The target was a YbaB/EbfC family DNA-binding protein from a Saprospirales bacterium, possibly a single domain of the full protein.

Target sequence: MFGDLMARMEGAKVEVAEKLKNLIISKSDLNGWVKVELGGDRQIKDIHISQELIEKGEADLIEDILTNVLNDAMAEAAAKEKEIMEEMAGKVMPGGLGGLKGLFG

Its binding site was largely helical and combined the N-terminal segment, from Phe2 to Lys13, with the C-terminal stretch from Glu81 onward. The starting design was a helical minibinder of 86 residues.

Starting sequence: GEIEKEVIELADKLQKKFKKAIKYPKEASDIKYMLEFIEKLLKKVEKAEGKSKKEREEIAKEILKDLKEFENSPKFKELEEEAENN

This is the structural model for those sequences.
């Protein structure tokens, strides 16, 4: 059963890597003036600022909206990563450190 | 031996704490920290398979050191406190 736990750990690591690689977080403000996409490691993939905001907004307004949208996106990315890691833990933790008994008991 | 019994006792203690801590992580890195430690120990256990009693005792000493260091680490103590408060 020790080899099964190691295989489960390796399989879970691959699965987490694939889910994180494919993770896309998209957020925008209520008006759709600023849109942001993040990847699984919180890489910023894209920032879009609407022409309407550019023509009517001052720099301070654009910066405020972008900051808010980025913070929302970062929070969601962190929550998704945590969910993915919780799934991995569920596959590994039934065995956990208990395997030491089998070898040293 | 005495070392292997001490390893088993500390591992049982930590396993119970891990099950509580994994329920209330603040972030993904908390979970990763605990799982990476488990993997580290499992790899040492794998190297001990088929070894002489003497070689297994030396690996057990390494494992005991790792368990004590992890139990006393600031980050694990934070995770314990978070679990106790939830």
């Amino acid at each position: 059963m020790f080899g099964d736990l190691m295989a489960r750990m390796e399989g879970a690591k691959v699965e987490v890597a694939e889910k994180l690689k494919n993770l896309i977080i998209s957020k925008s403000d209520l008006n759709g003036w600023v849109k942001v996409e993040l990847g699984g490691d919180r890489q910023i993939k894209d920032i879009h600022i609407s022409q309407e905001l550019i023509e009517k907004g001052e720099a301070d307004l654009i910066e405020d909206i972008l900051t808010n949208v980025l913070n929302d996106a970062m929070a969601e990315a962190a929550a998704k990563e945590k969910e993915i890691m919780e799934e991995m833990a569920g596959k590994v933790m039934p065995g956990g450190l208990g395997g030491l008994k089998g070898l040293f008991g | 031996g005495e070392i292997e019994k001490e390893v088993i006792e500390l591992a049982d203690k930590l396993q119970k704490k891990f099950k509580k801590a994994i329920k209330y992580p603040k972030e993904a890195s908390d979970i990763k920290y605990m799982l990476e430690f488990i993997e580290k120990l499992l790899k040492k256990v794998e190297k001990a398979e088929g070894k002489s009693k003497k070689e297994r005792e030396e690996i057990a000493k390494e494992i005991l050191k790792d368990l004590k260091e992890f139990e006393n680490s600031p980050k694990f103590k934070e995770l314990e406190e978070e679990a106790e408060n939830n």

Nothing was measured in the laboratory, and every structure and outcome came from computational prediction. Each mutant was built on the working design, the best one up to that point, and compared with it. Residues below belong to the binder unless marked as the target's.

## Mutant 1

With p.Asp12Gln and p.Leu35Phe, the predicted effect was negative. Asp12, in helix 1, had formed a salt bridge with target Lys101, while Leu35, in helix 2, had rested against target Met88, Ala89 and Val92. The mutant could not be placed reliably on the target, so its contacts were unknown. Either the lost charge or the bulkier ring may have been responsible, and neither replacement was kept.

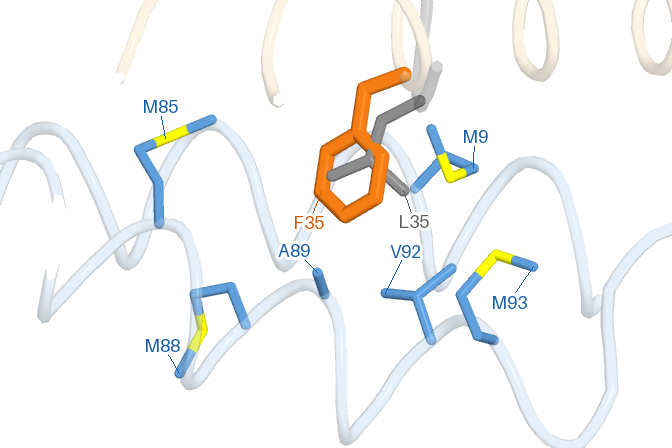
Close-up of p.Leu35Phe near target Met88, Ala89 and Val92, with the old side chain gray, the new one orange and target residues blue. Dashes in these pictures mark polar contacts in a single prediction; a bond that most other predictions lack is treated as absent in the text.

## Mutant 2

The pair p.Ile31Tyr and p.Leu35Trp came out behind in the prediction and was discarded. Ile31 had lain against target Met85 and Glu86, one helical turn from Leu35. Again, no dependable model of the complex emerged. Large aromatic side chains may have been hard to fit between these closely paired helices.

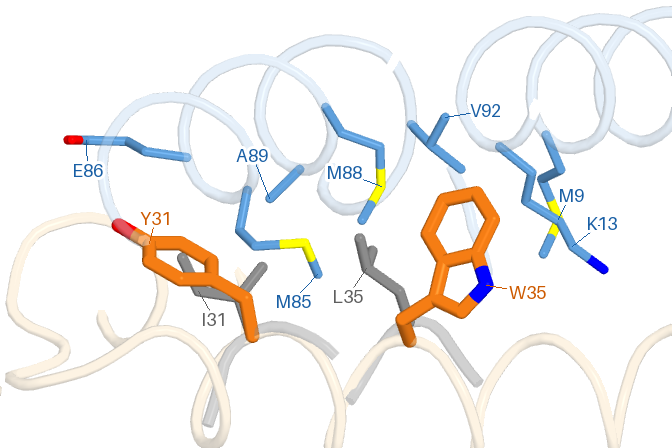
Close-up of p.Leu35Trp and p.Ile31Tyr with target Met85, Glu86, Met88, Ala89 and Val92.

## Mutant 3

Replacement p.Lys19Leu left the ranking essentially unchanged. In helix 1, Lys19 had only grazed target Met93, whereas leucine packed against it, and Ile38 also reached target Met9. The added hydrophobic contact brought no evident benefit, so lysine stayed.

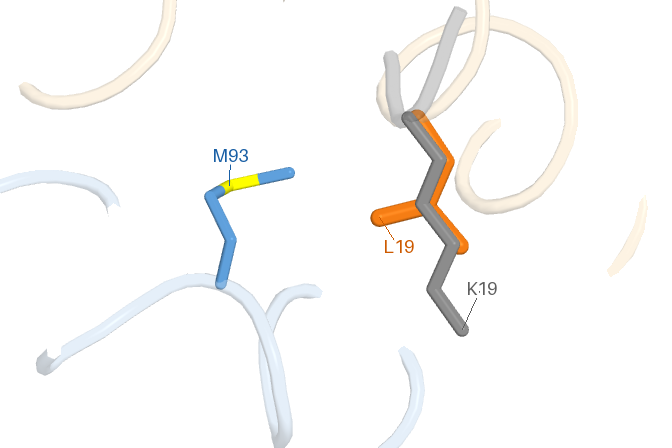
Close-up of p.Lys19Leu beside target Met93.

## Mutant 4

Together, p.Glu4Ser and p.Phe18Ala were predicted to diminish binding. Serine preserved the packing of Glu4 on target Phe104 and added a hydrogen bond to that residue's backbone. Farther along helix 1, Phe18 had covered target Met93 and Leu97, but alanine scarcely reached even Met93. Leu42 also lost target Phe2. Removal of the phenyl ring was the likelier cause, although it was not tested alone, and the pair was dropped.

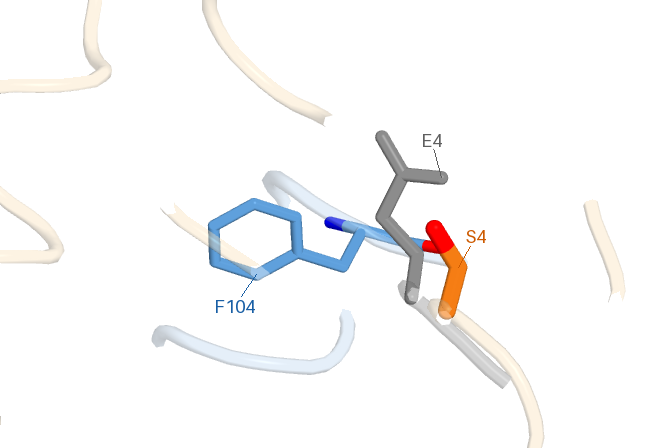
Close-up of p.Glu4Ser beside target Phe104.

## Mutant 5

The mutant carrying p.Val45Ala and p.Glu49Ile ranked higher and became the working design. Val45, in helix 2, had touched target Phe2, Leu100 and Leu103; alanine touched Phe2 and Phe104. In the following loop, Glu49 had hardly met target Phe2 and Leu103, whereas isoleucine packed on both. Elsewhere, Leu14 and Leu41 gained target Leu97, and Ile38 gained target Met9. Isoleucine plausibly suited this nonpolar patch better than a carboxylate, and alanine may have let the chains settle together, but their contributions could not be separated.

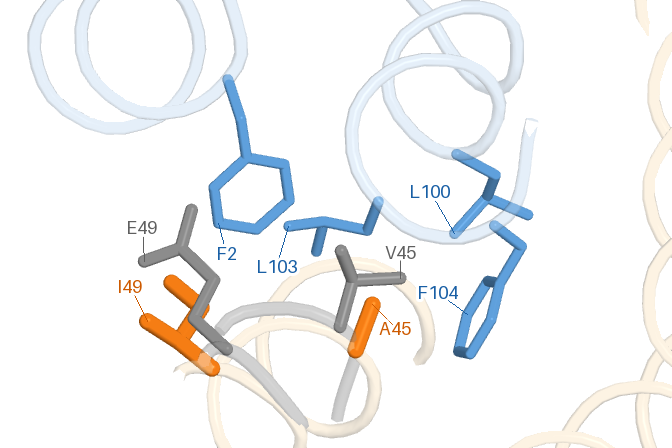
Close-up of p.Val45Ala and p.Glu49Ile among target Phe2, Leu100, Leu103 and Phe104.

## Mutant 6

For p.Ala11Arg, the predicted effect was strongly negative. Ala11, in helix 1, had made only slight contact with target Leu97 and Leu100. Arginine packed on both and on target Lys101, bringing like charges close together. Lys43 gained target Met6, but Leu14 lost target Leu97, Lys32 lost target Met85, and Gln15 lost its hydrogen bond to the backbone of target Met93. A long, positive side chain probably both crowded and repelled this part of the target, and alanine was retained.

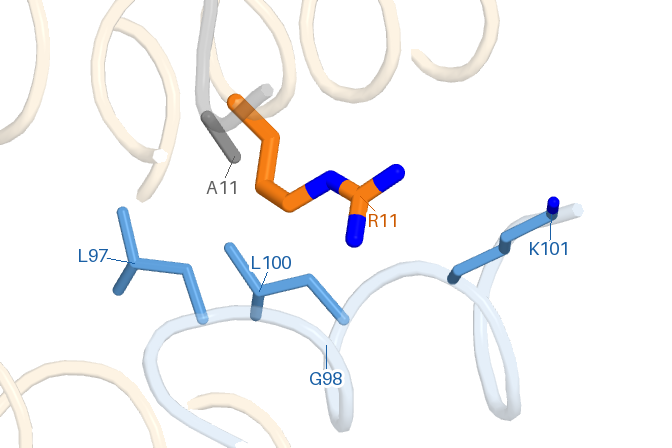
Close-up of p.Ala11Arg with target Leu97, Leu100 and Lys101.

## Mutant 7

Combining p.Ile8Val with p.Glu39Asp was predicted to boost binding, and both were carried forward. Each shortened a side chain without changing its partners. Val8, in helix 1, still packed on target Lys101 and Phe104. Asp39, in helix 2, kept the packing on target Met9 and Lys13, the salt bridge to Lys13 and the proximity to negatively charged target Glu10. Ala11 gained target Leu100, while Leu42 lost target Gly99 and Leu100. These shifts did not clearly explain the improvement.

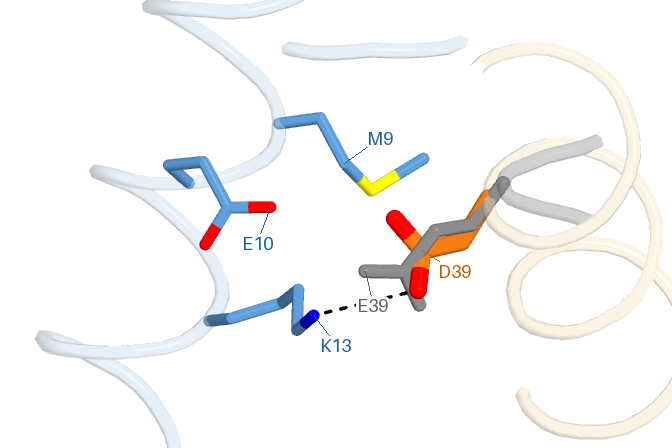
Close-up of p.Glu39Asp with target Met9, Glu10 and Lys13.

## Mutant 8

The prediction was about the same after p.Arg56Lys. From helix 3, either side chain formed a hydrogen bond to the backbone of target Leu103, suggesting that both long, basic donors could serve. The working design kept arginine.

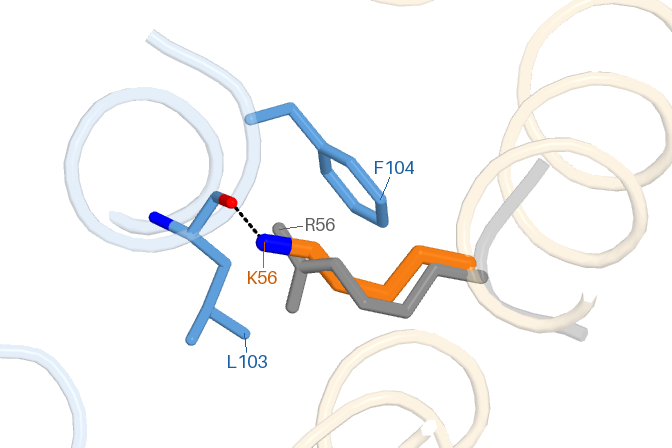
Close-up of p.Arg56Lys near target Leu103 and Phe104.

## Mutant 9

With p.Asp39Asn and p.Leu41Phe, the mutant came out far behind in the prediction. Asparagine still touched target Met9 and no longer presented a like charge to target Glu10, but it lost both the packing and the salt bridge with target Lys13. Nearby in helix 2, phenylalanine added target Leu100 to the Leu97 contact of Leu41. Asp12 gained a salt bridge to target Lys101 and Lys43 reached target Met6, while Ala11 lost target Leu100 and Arg56 lost its hydrogen bond. The missing acid, the larger ring or both could have caused the decline, and neither replacement was adopted.

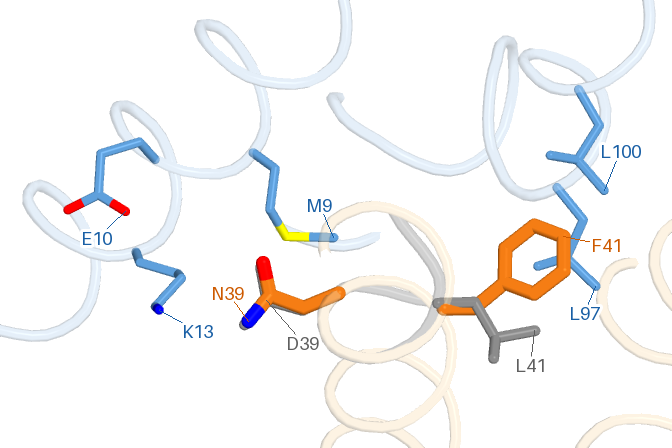
Close-up of p.Asp39Asn and p.Leu41Phe with target Met9, Glu10, Lys13, Leu97 and Leu100.

## Mutant 10

The combination of p.Lys26Gln and p.Leu35Met ranked lower and was set aside. Loop position 26 remained at the fringe of target Lys82. Methionine kept leucine's contacts with target Met88, Ala89 and Val92 and added Met93, so lost packing was not the explanation. Every mutant that replaced Leu35 had fallen behind, hinting that its compact, branched shape fitted best, though each also carried a second replacement.

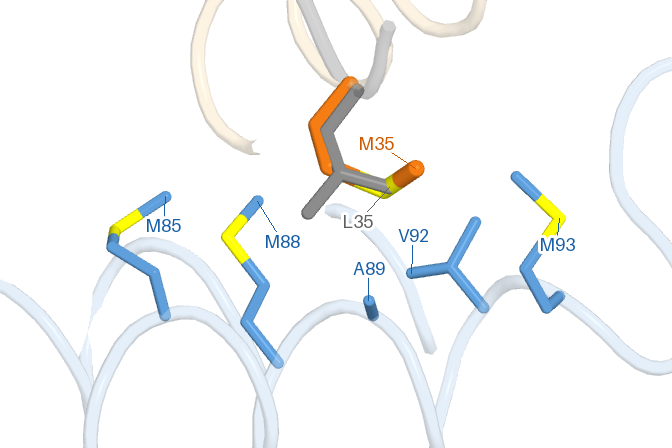
Close-up of p.Leu35Met with target Met88, Ala89, Val92 and Met93.

## Mutant 11

On its own, p.Ile22Lys was predicted to diminish binding sharply. Ile22, in helix 1, had packed on target Ala89, whereas lysine found no stable partner. Leu35 gained target Met93, but Leu41 lost target Leu97. This small nonpolar surface apparently needed hydrophobic cover that a flexible, charged side chain could not supply, so isoleucine stayed.

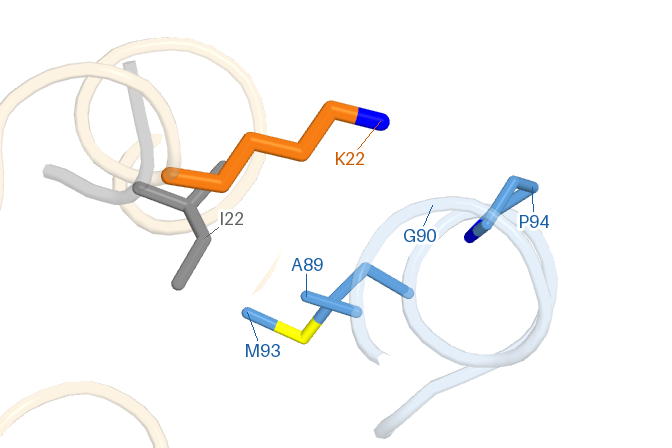
Close-up of p.Ile22Lys near target Ala89 and Met93.

## Mutant 12

Introducing p.Leu14Phe and p.Ala28Gln had a large negative predicted effect. Phenylalanine kept the contact of Leu14, in helix 1, with target Leu97. In helix 2, Ala28 had sat against target Glu81, Lys82 and Met85, and glutamine lost Lys82. Ala11 shifted from target Leu100 to Leu97 and Lys19 gained target Met93, while Phe18 lost target Leu97 and Ile38 lost target Met93. Extra bulk at either position may have disturbed the surrounding packing, and both replacements were rejected.

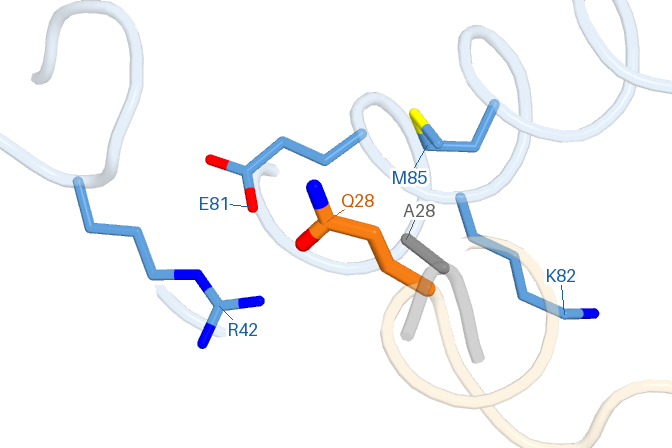
Close-up of p.Ala28Gln with target Glu81, Lys82 and Met85.

## Mutant 13

Replacement p.Ala48Val made no appreciable difference to the prediction. At the end of helix 2, valine added target Leu103 to alanine's contact with target Phe104, which Val7 now also touched. However, Ala45 and Ile49 both lost target Phe2. The gains and losses may have cancelled, and alanine remained.

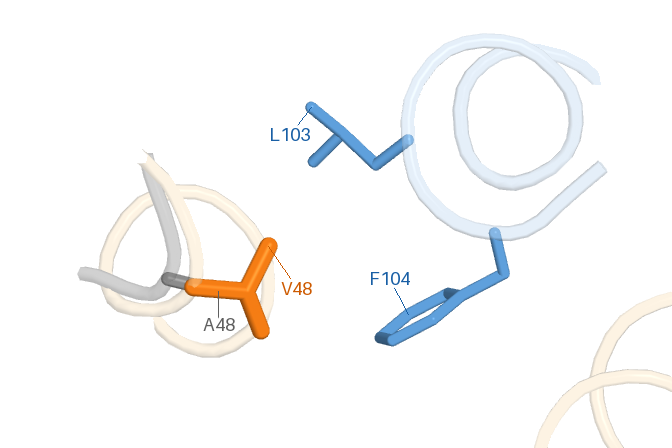
Close-up of p.Ala48Val beside target Leu103 and Phe104.

## Mutant 14

The p.Glu27Asp mutant ranked level with the working design and was not adopted. Both acids only brushed target Lys82 from the loop, so side-chain length appeared to matter little there.

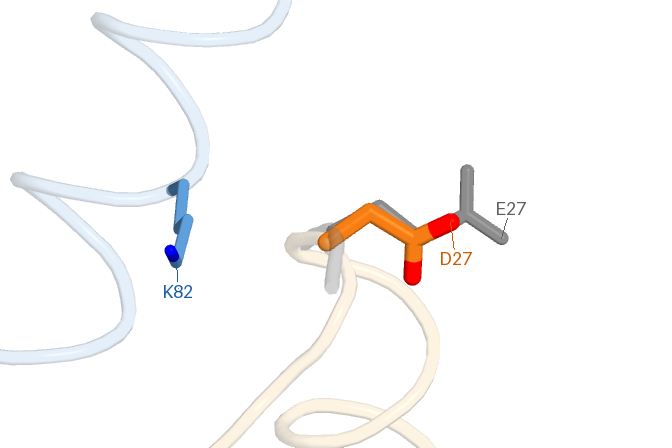
Close-up of p.Glu27Asp near target Lys82.

## Mutant 15

With p.Pro25Ala, the mutant came out ahead in the prediction and became the working design. Alanine preserved this loop residue's backbone hydrogen bond to target Lys82 but gave up proline's packing against it. Phe18 also lost target Met93, and Leu41 lost target Leu97. The contacts therefore did not account for the gain, although removing the rigid proline ring may have let the loop sit more comfortably.

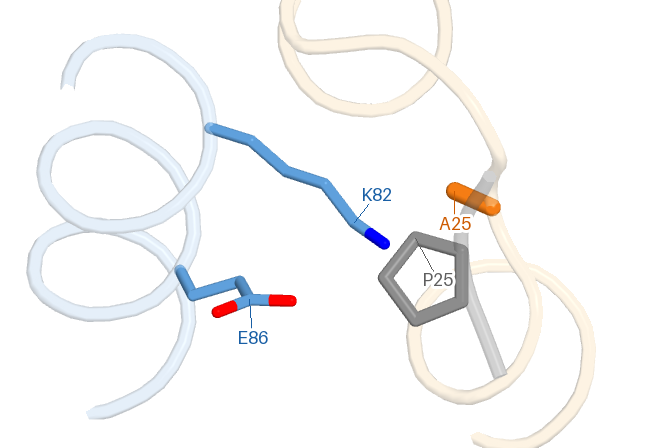
Close-up of p.Pro25Ala with target Lys82 and Glu86.

## Mutant 16

The predicted effect of p.Gln15Asn with p.Glu46Ala was neutral. Gln15, in helix 1, had formed hydrogen bonds to the backbone of target Met93 and Leu97 and packed on Gly96. The shorter asparagine bonded to target Gly95 and Leu97 and packed on Gly96 and Leu97. In helix 2, alanine maintained the contact of Glu46 with target Phe2, and Leu41 regained target Leu97. Either amide seemed able to engage this glycine-rich stretch, and the working design was unchanged.

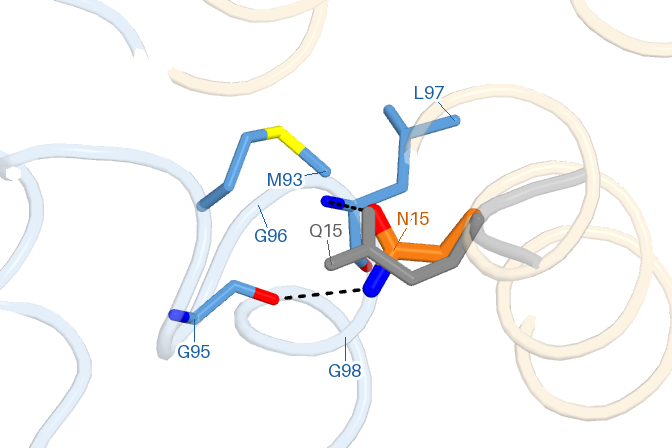
Close-up of p.Gln15Asn with target Met93, Gly95, Gly96 and Leu97.

## Mutant 17

Pairing p.Glu4Met with p.Gln15Asn left the prediction much as it was. Asparagine repeated its backbone hydrogen bonds to target Gly95 and Leu97, and methionine packed on target Phe104 as glutamate had. Leu41 gained target Leu97 and Ala45 gained target Phe104, while Val7 lost target Leu100. A more hydrophobic residue at position 4 offered no evident advantage, and neither replacement was kept.

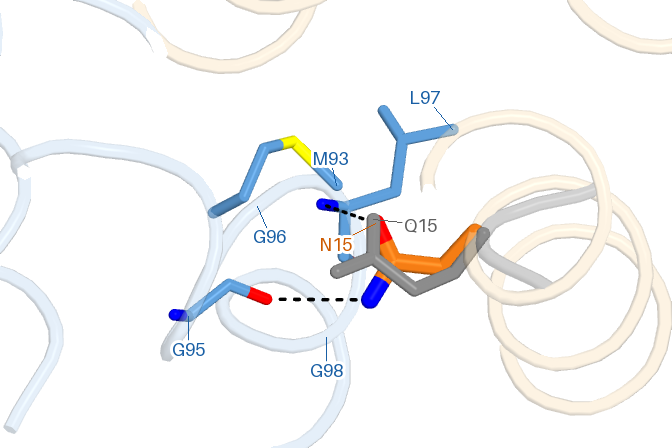
Close-up of p.Gln15Asn near target Met93, Gly95, Gly96 and Leu97.

## The resulting design

Mutant 15 was the best overall, carrying p.Ile8Val, p.Pro25Ala, p.Glu39Asp, p.Val45Ala and p.Glu49Ile. It ranked far higher than the starting design, and its interface was predicted with confidence.

Final sequence: GEIEKEVVELADKLQKKFKKAIKYAKEASDIKYMLEFIDKLLKKAEKAIGKSKKEREEIAKEILKDLKEFENSPKFKELEEEAENN

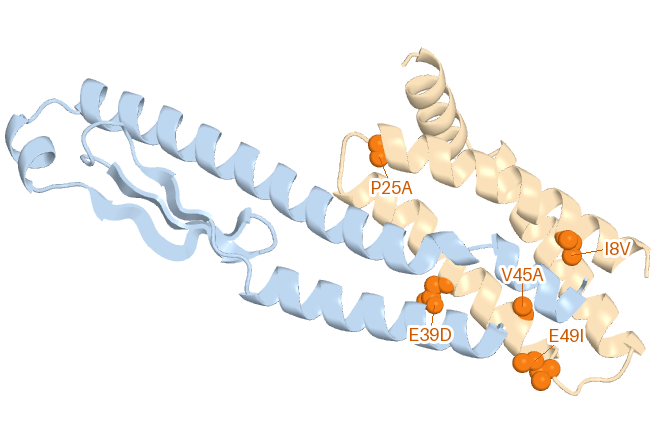
The whole final complex, with the target pale blue, the binder pale orange and side chains that differ from the start as orange spheres.

The predictions favored a closely fitted hydrophobic face. Ile22, Ile31 and Leu35 covered the target helix from Met85 to Met93, and Leu14, Phe18 and Ile38 met target Leu97. Leu42, Ala45 and Ile49 gathered around target Phe2, while Val8, Ala48, Ala60 and Ile63 surrounded target Phe104. Small side chains suited positions 11, 25 and probably 28 and 45.

The favored polar groups were an acid at 39 facing target Lys13, an amide at 15 and a basic donor at 56 for the target backbone, and the backbone of residue 25 for target Lys82. The clearest things to avoid were arginine at 11 and lysine at 22. Paired replacements also argued, less directly, against replacing Leu35, trimming Phe18, neutralizing position 39 or placing aromatics at 14, 31 or 41. Extra contacts alone did not ensure a better prediction.